Shaping a nanobody against an Anderseniella monooxygenase

A glutamate sits on one of this target's helices, with an oppositely charged lysine next door and a run of hydrophobic side chains nearby. The target is an antibiotic biosynthesis monooxygenase from an unclassified Anderseniella, possibly one domain of it, and the binder is a nanobody. Every structure and binding effect here is computed, and none should be taken as a laboratory result.

Target sequence: MFVVTAEFRLKPDMLNAFMPLMLIQAEKSLSNEPGCLVFDVCIEHDDSEDVVFLYEVYQDEAAFALHMETPHYLAFSETTSELVAAKSVRRYDRILPQTGPLQ

Starting nanobody: DVQLVESGGGLVQAGGSLGLSCAASGTISSDGAMGWYRQAPGKQREMVATSISSRFSFYADSAKGRFTISRDNAKNTVYLQMNSLKPEDTAVYYCNYLGYPDLGKPENYWGQGTQVTVSS

In silico complex, binder last:
Amino acid sequence: MFVVTAEFRLKPDMLNAFMPLMLIQAEKSLSNEPGCLVFDVCIEHDDSEDVVFLYEVYQDEAAFALHMETPHYLAFSETTSELVAAKSVRRYDRILPQTGPLQ
Amino acid sequence: DVQLVESGGGLVQAGGSLGLSCAASGTISSDGAMGWYRQAPGKQREMVATSISSRFSFYADSAKGRFTISRDNAKNTVYLQMNSLKPEDTAVYYCNYLGYPDLGKPENYWGQGTQVTVSS
């Protein structure tokens, strides 16, 4: 399993504008990408800054590469760029637990 | 091509309840967002609640615990159940549809609005 985390530090007061777009992206990934197995959207518990955290699981690295080429990912990235102050993405090989369910 | 028609607004006493509905005509995607925004006089329009594909909901802090959004994709209709209403909830409530076409910019559509007035 290939794990991706993303962290979006939003510009001030942008959470309510960002979240509908983020949730549409999550829905499209889960519904239209067979290789996207998990797409969790989290808001940071601390309310001092608006931070959105993603926990994504893909079947393999190739599935994540396909995700980054989807029209919905590209549109999301372009549309939200004005709302985001900083973005970081990290990639992990999942060692435990075992491989995910069959596709 | 997409038109949104709100209904259910009106006058209600503080502490009361009111249900809004919004029907969409035309082609909408079930994986798009349908939601409710509101605008009080002299204030900016603000998000109240949004529903994506009937599975995901997101609420503004002012609505959490009091308002419930629901969606019937078969009818292209979104609902907002508003409970424990306060005078501060007085506003024009707008239905919104936001979708991502495959190769286009997000499509953003608004209804004409329905007035909600909460008296003390």
């Amino acid at each position: 399993m290939f794990v991706v985390t993303a962290e979006f530090r939003l510009k001030p007061d942008m959470l309510n504008a960002f979240m509908p777009l983020m949730l549409i992206q999550a829905e499209k990934s889960l519904s239209n990408e067979p290789g996207c197995l998990v797409f969790d959207v989290c808001i940071e518990h601390d309310d001092s800054e608006d931070v959105v955290f993603l926990y994504e699981v893909y079947q393999d690295e190739a599935a994540f590469a396909l995700h980054m080429e989807t029209p919905h990912y590209l549109a999301f990235s372009e549309t939200t760029s004005e709302l985001v102050a900083a973005k970081s993405v990290r990639r992990y090989d999942r060692i435990l637990p075992q491989t995910g369910p069959l596709q | 091509d997409v038109q949104l028609v709100e209904s259910g607004g009106g006058l209600v006493q503080a502490g009361g309840s009111l249900g809004l509905s919004c029907a969409a005509s035309g082609t909408i995607s079930s994986d798009g967002a349908m939601g409710w925004y509101r605008q009080a006089p002299g204030k900016q329009r603000e998000m109240v609640a949004t529903s994506i594909s009937s599975r995901f909901s997101f609420y503004a802090d002012s609505a959490k615990g009091r308002f419930t959004i629901s969606r019937d994709n078969a009818k292209n209709t979104v609902y907002l159940q508003m409970n424990s209403l306060k005078p501060e909830d007085t506003a024009v409530y707008y239905c919104n549809y936001l979708g991502y076409p495959d190769l286009g910019k997000p499509e953003n559509y608004w209804g004409q609005g329905t007035q909600v007035t909460v008296s003390s």

Residues are numbered sequentially along each chain, without an antibody numbering scheme. Every change is to the nanobody, and each design is compared with the baseline, the best design so far.

1. What does Y100K do in CDR3? Tyr100 rests against the target's Ile24, Lys28 and Ala75, with a backbone hydrogen bond to Lys28. Prediction: the design is less likely to bind, by the model. No reliable pose emerges, so its contacts are unknown. A positive charge is probably a poor match for a hydrophobic patch bordered by another lysine.

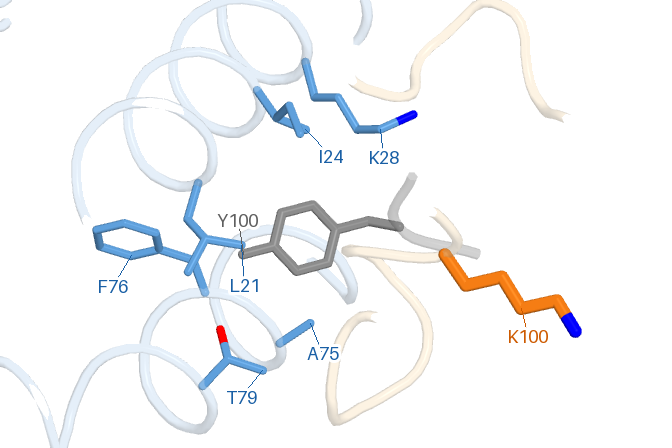
Y100K near the target's Ile24, Lys28 and Ala75, with the old side chain gray, the new one orange and target residues blue. These views use one predicted model apiece and draw its polar contacts as dashes; the text counts only contacts that most of the models share.

2. How does Y100I/P106L fare? It replaces the same tyrosine along with CDR3's Pro106, which touches the target's Thr79. Prediction: the pair stabilizes the complex in the model and becomes the baseline. Ile100 meets the target's Ile24, His72 and Ala75, while Leu106 grazes Leu21 and Thr79. A compact hydrophobic residue may suit this patch, though neither change can claim the credit alone.

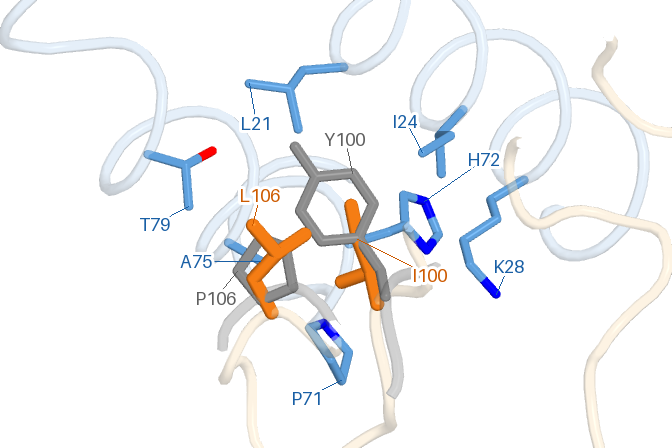
Y100I/P106L with the target's Leu21, Ile24, His72, Ala75 and Thr79.

3. What happens with F58L? Phe58, in CDR2, lies against the target's Leu15, Met19 and Ile43. Prediction: this change is expected to destabilize the complex. Leu58 keeps Met19 and picks up Pro20, but misses Leu15 and Ile43. The nanobody's Ile52 and Phe56 also lose the target's Glu27, although its Asp102 gains a salt bridge to Lys28. Leucine seems too small to span the surface the ring covers.

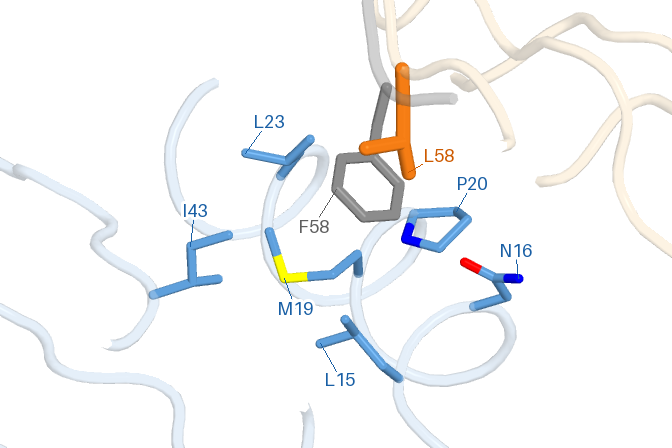
F58L with the target's Leu15, Met19, Pro20 and Ile43.

4. And A33I, in CDR1? Ala33 sits against the target's Ile24. Prediction: by the model, this nanobody is far less likely to bind. It has no dependable pose to inspect. Alanine already reaches the target, so a bulky, branched side chain probably has nowhere to go.

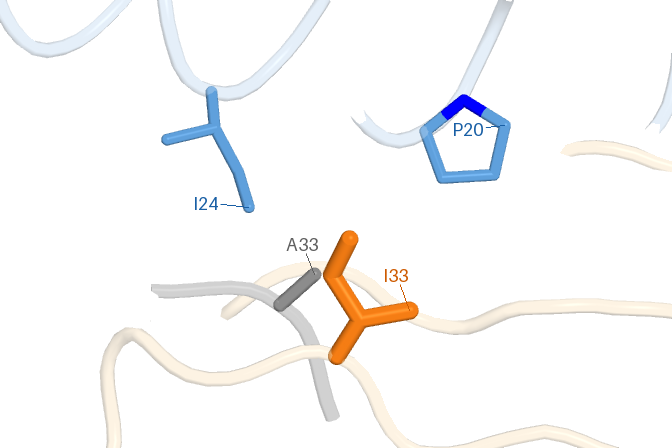
A33I with the target's Pro20 and Ile24.

5. What comes of S57T/F58L? In CDR2, Ser57 makes no lasting target contact, while Phe58 covers Leu15, Met19 and Ile43. Prediction: the model rates the design less likely to bind. Thr57 also stays off the target, and Leu58 again reaches only Met19 and Pro20. The nanobody's Ile52 gains Pro20, but Ile52, Phe56 and the Ser53 hydrogen bond all lose the target's Glu27. The missing ring is the likely cause, given design 3.

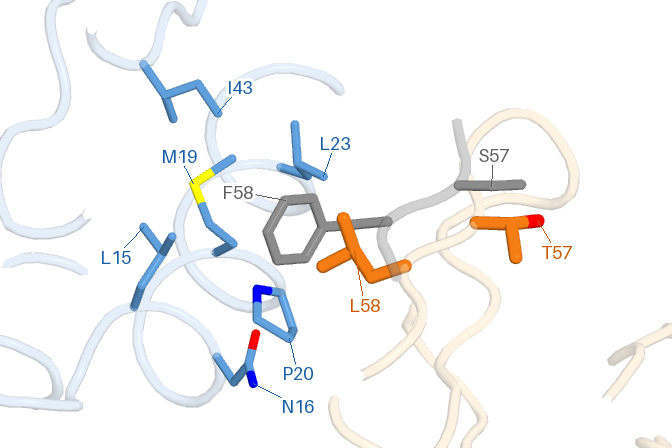
S57T/F58L with the target's Leu15, Met19, Pro20 and Ile43.

6. How does CDR2 respond to I52L/F58K? Ile52 touches the target's Leu23, Ile24 and Glu27, and Phe58 occupies the patch around Met19. Prediction: these changes are computed to destabilize the complex severely. The model cannot place the nanobody with confidence. Putting a charge among hydrophobic residues is a plausible culprit, but the altered branching at position 52 could also contribute.

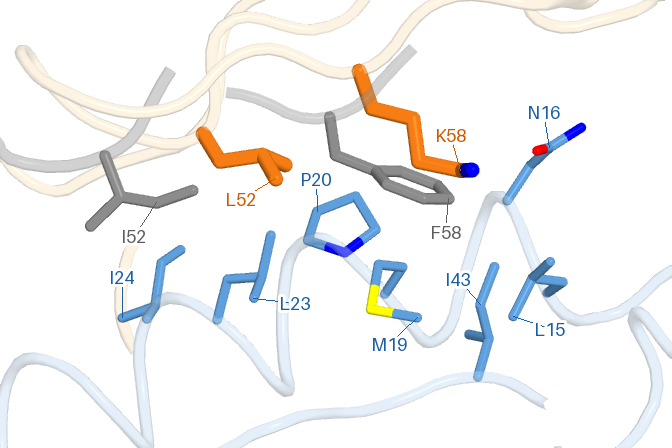
I52L/F58K with the target's Leu15, Met19, Leu23, Ile24 and Ile43.

7. What if leucine and isoleucine trade places, as L98I/I100L? In CDR3, Leu98 brushes the target's Pro20, Leu21 and Ile24, and Ile100 contacts Ile24, His72 and Ala75. Prediction: binding becomes less likely in the model. Ile98 settles against Leu21 and Ile24, while Leu100 exchanges His72 for Phe76 and makes a backbone hydrogen bond to Lys28. The nanobody's Phe58 loses Leu15, but the contacts offer no clear explanation.

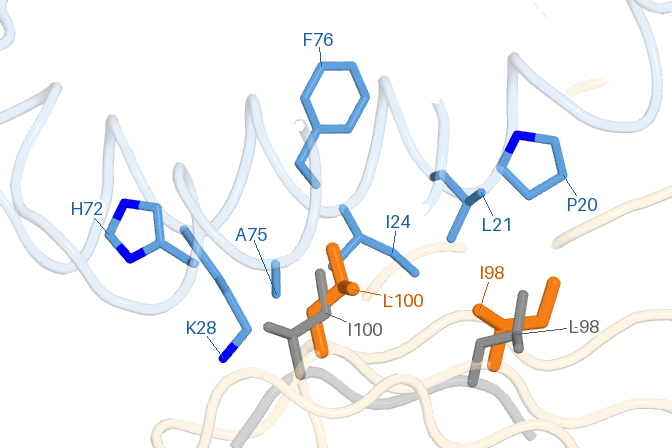
L98I/I100L with the target's Leu21, Ile24, Lys28, His72, Ala75 and Phe76.

8. Where does R55Y/F58L lead? CDR2's Arg55 forms a salt bridge with the target's Glu27, and Phe58 contacts Leu15, Met19 and Ile43. Prediction: the design is much less likely to bind, by the model. Tyr55 only skims Glu27, and Leu58 only skims Asn16 and Met19. The nanobody's Ile52, Ser53 and Phe56 lose their hold on Glu27 too. The drop exceeds that of F58L alone, suggesting that the positive charge at position 55 matters.

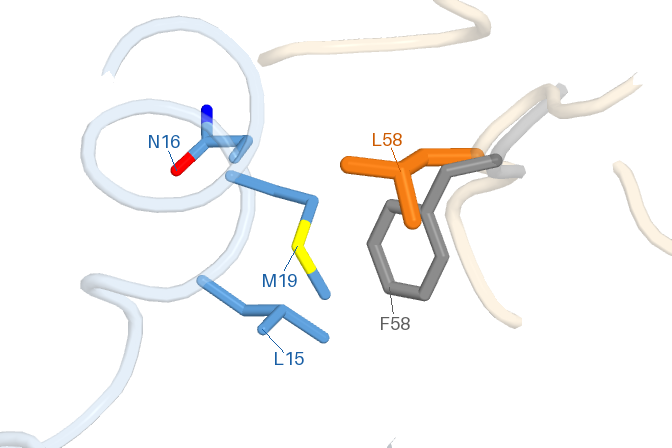
F58L with the target's Leu15, Asn16 and Met19, the old binder laid onto the new pose.

9. What is the effect of G32S/L103S? Gly32 in CDR1 lightly touches the target's Ile24, and Leu103 in CDR3 has no consistent contact. Prediction: together they are expected to stabilize the complex, and both enter the baseline. The nanobody's Ser32 makes no persistent contact, and Ser103 just reaches the target's Pro71. These contacts do not explain the gain. Serine might restrain CDR1, or suit an exposed spot in CDR3 better than leucine.

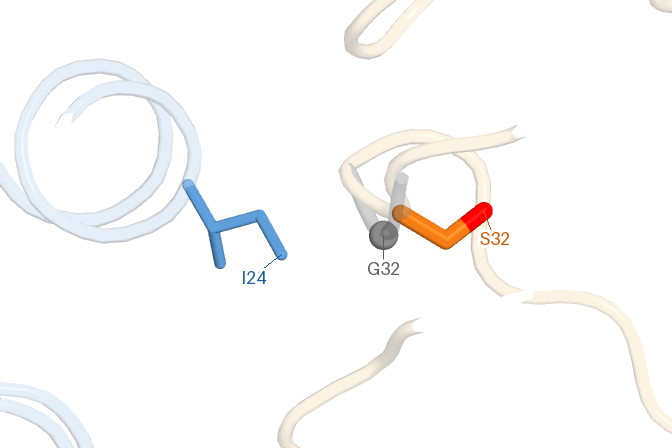
G32S with the target's Ile24.

10. How about T50N/L106D? CDR2's Thr50 lies against the target's Pro20, and CDR3's Leu106 against Thr79. Prediction: the pair is modelled to destabilize the complex. Asn50 keeps Pro20, and Asp106 adds a hydrogen bond to Thr79, but the nanobody's Ile52 loses Glu27 and its Ile100 loses Ala75. The new bond may not repay the cost of pulling polar groups out of water.

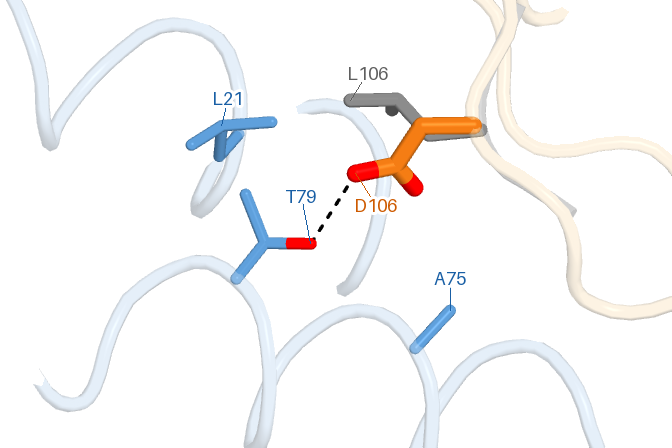
L106D with the target's Leu21, Ala75 and Thr79.

11. What does D31Y/T50I bring? CDR1's Asp31 forms a salt bridge with the target's Lys28, and Thr50 touches Pro20. Prediction: the model finds this design far less likely to bind. Tyr31 contacts the target's Glu27, Lys28 and Ser31, hydrogen bonding to the serine, but has no salt bridge. Ile50 keeps Pro20 and the nanobody's Leu98 gains it, while Ile52 loses Glu27 and Phe58 loses Leu15. The missing charge, the added bulk or both could be responsible.

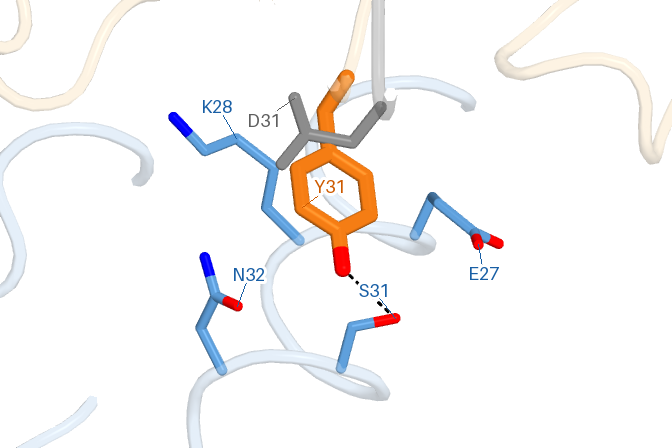
D31Y with the target's Glu27, Lys28 and Ser31.

12. What follows from D31N/D102S? Asp31 pairs with the target's Lys28, while CDR3's Asp102 grazes Pro71. Prediction: the changes are expected to destabilize the complex. Asn31 touches the target's Glu27 and Lys28 and hydrogen bonds to its Ser31, and Ser102 still grazes Pro71. Asparagine has nearly the shape of aspartate, so the lost salt bridge is the natural suspect, though the second lost charge may count too.

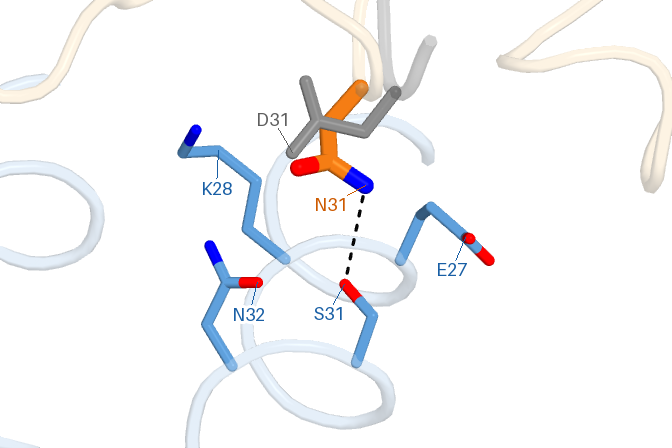
D31N with the target's Glu27, Lys28 and Ser31.

13. How does R55K/F58L compare? Arg55 pairs with the target's Glu27, and in this baseline Phe58 contacts Leu15, Met19, Leu23 and Ile43. Prediction: this design is less likely to bind, according to the model. Lys55 preserves the salt bridge, but Leu58 reaches only Met19, Pro20 and Leu23, and the nanobody's Ile52 and Phe56 lose Glu27. The pattern resembles F58L alone, hinting that lysine serves better than tyrosine at position 55.

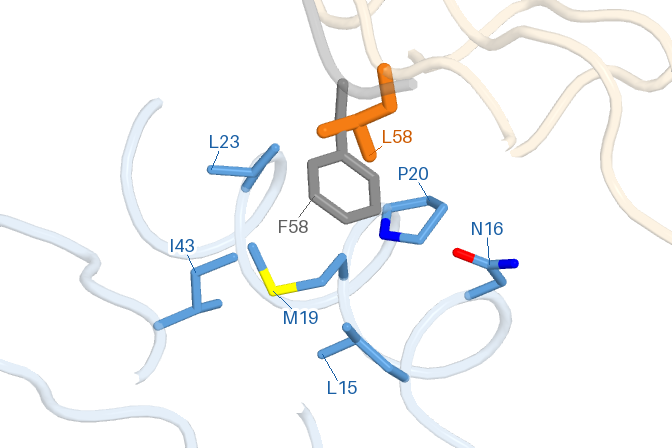
F58L with the target's Leu15, Met19, Pro20, Leu23 and Ile43.

14. What does I52V do? CDR2's Ile52 rests against the target's Leu23, Ile24 and Glu27. Prediction: the change stabilizes the modelled complex and joins the baseline. Val52 keeps the same partners, while the nanobody's Asp31 gains contact with Glu27 and its Phe56 with Leu23. Valine retains isoleucine's branching near the backbone with one carbon fewer, which may let its neighbours settle closer to the helix.

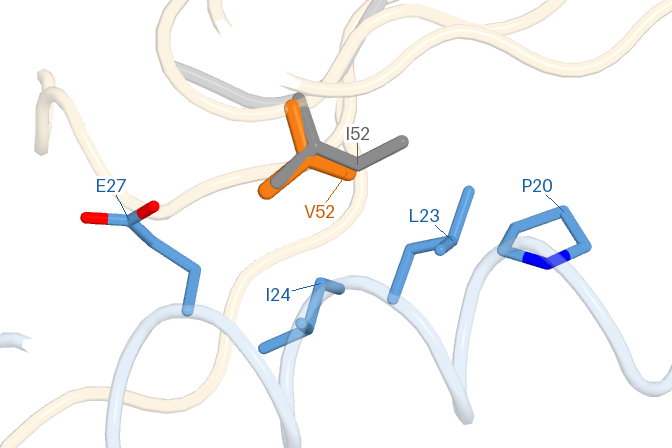
I52V with the target's Leu23, Ile24 and Glu27.

15. What about D31I/F56Y? Asp31 touches the target's Glu27 and forms its salt bridge with Lys28, while CDR2's Phe56 lies along Leu23, Ala26 and Glu27. Prediction: by the model, the nanobody becomes less likely to bind. Ile31 contacts Ile24, Glu27 and Lys28 without a salt bridge, and Tyr56 merely brushes Leu23 and Glu27. The nanobody's Phe58 shifts from Leu15 toward Pro20 and Leu23, and its Val52 and Ser53 lose contact with Glu27. Either the lost charge or the added hydroxyl could be at fault.

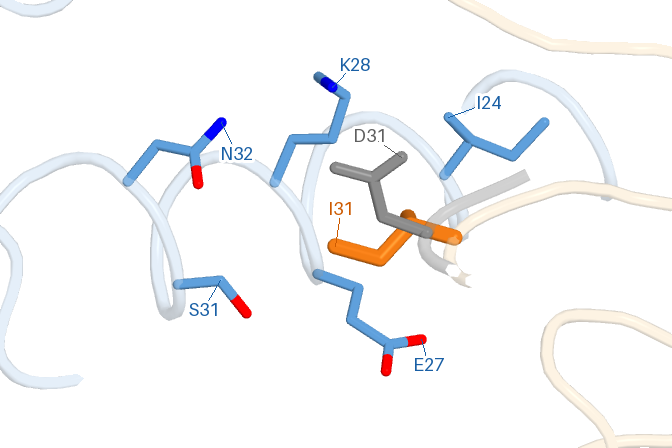
D31I with the target's Ile24, Glu27 and Lys28.

16. How does D31I/S54G turn out? Asp31 is the partner of the target's Lys28, and CDR2's Ser54 has no regular target contact. Prediction: the pair is computed to destabilize the complex. Ile31 again touches Ile24, Glu27 and Lys28, and Gly54 stays clear of the target. The nanobody's Val52 and Ser53 slip from Glu27, and its Phe56 from Ala26. The missing salt bridge is common to every replacement of Asp31, although glycine could also loosen CDR2.

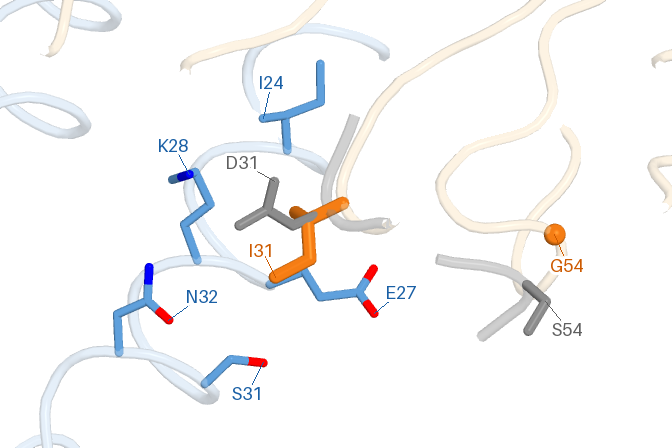
D31I/S54G with the target's Ile24, Glu27 and Lys28.

The best overall is design 14, which carries G32S/I52V/Y100I/L103S/P106L. It has a confidently predicted interface and is far more likely to bind than the starting nanobody, by the model.

Final nanobody: DVQLVESGGGLVQAGGSLGLSCAASGTISSDSAMGWYRQAPGKQREMVATSVSSRFSFYADSAKGRFTISRDNAKNTVYLQMNSLKPEDTAVYYCNYLGIPDSGKLENYWGQGTQVTVSS

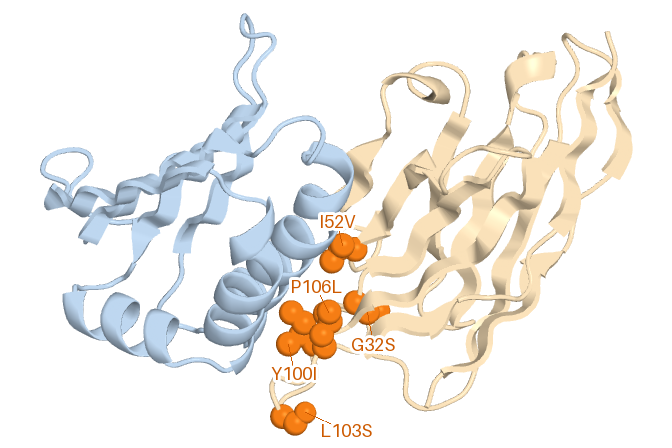
The final complex, with the target pale blue, the nanobody pale orange and side chains that differ from the start as orange spheres.

So what does this target want? At its charged pair, the predictions favor complementary partners: the nanobody's Asp31 for the target's Lys28, and Arg55, supported by a hydrogen bond from Ser53, for Glu27. Every design that removes either charge fares worse, though each also carries a second change.

Elsewhere, the predictions favor closely fitted hydrophobic side chains. The nanobody's Phe58 spans the target's Leu15, Met19 and Ile43, and Phe56 lies along Leu23 and Ala26. Around the target's Ile24, a small Ala33 and a compact Val52 work alongside Leu98 and Ile100. Thr50 and Leu106 cover the target's Pro20 and Thr79, and serines at nanobody positions 32 and 103 are favored as a pair.

The predictions argue against bulk at position 33, a smaller side chain at 58, lysine in the hydrophobic patches, and trading a salt bridge for extra contacts or a neutral hydrogen bond.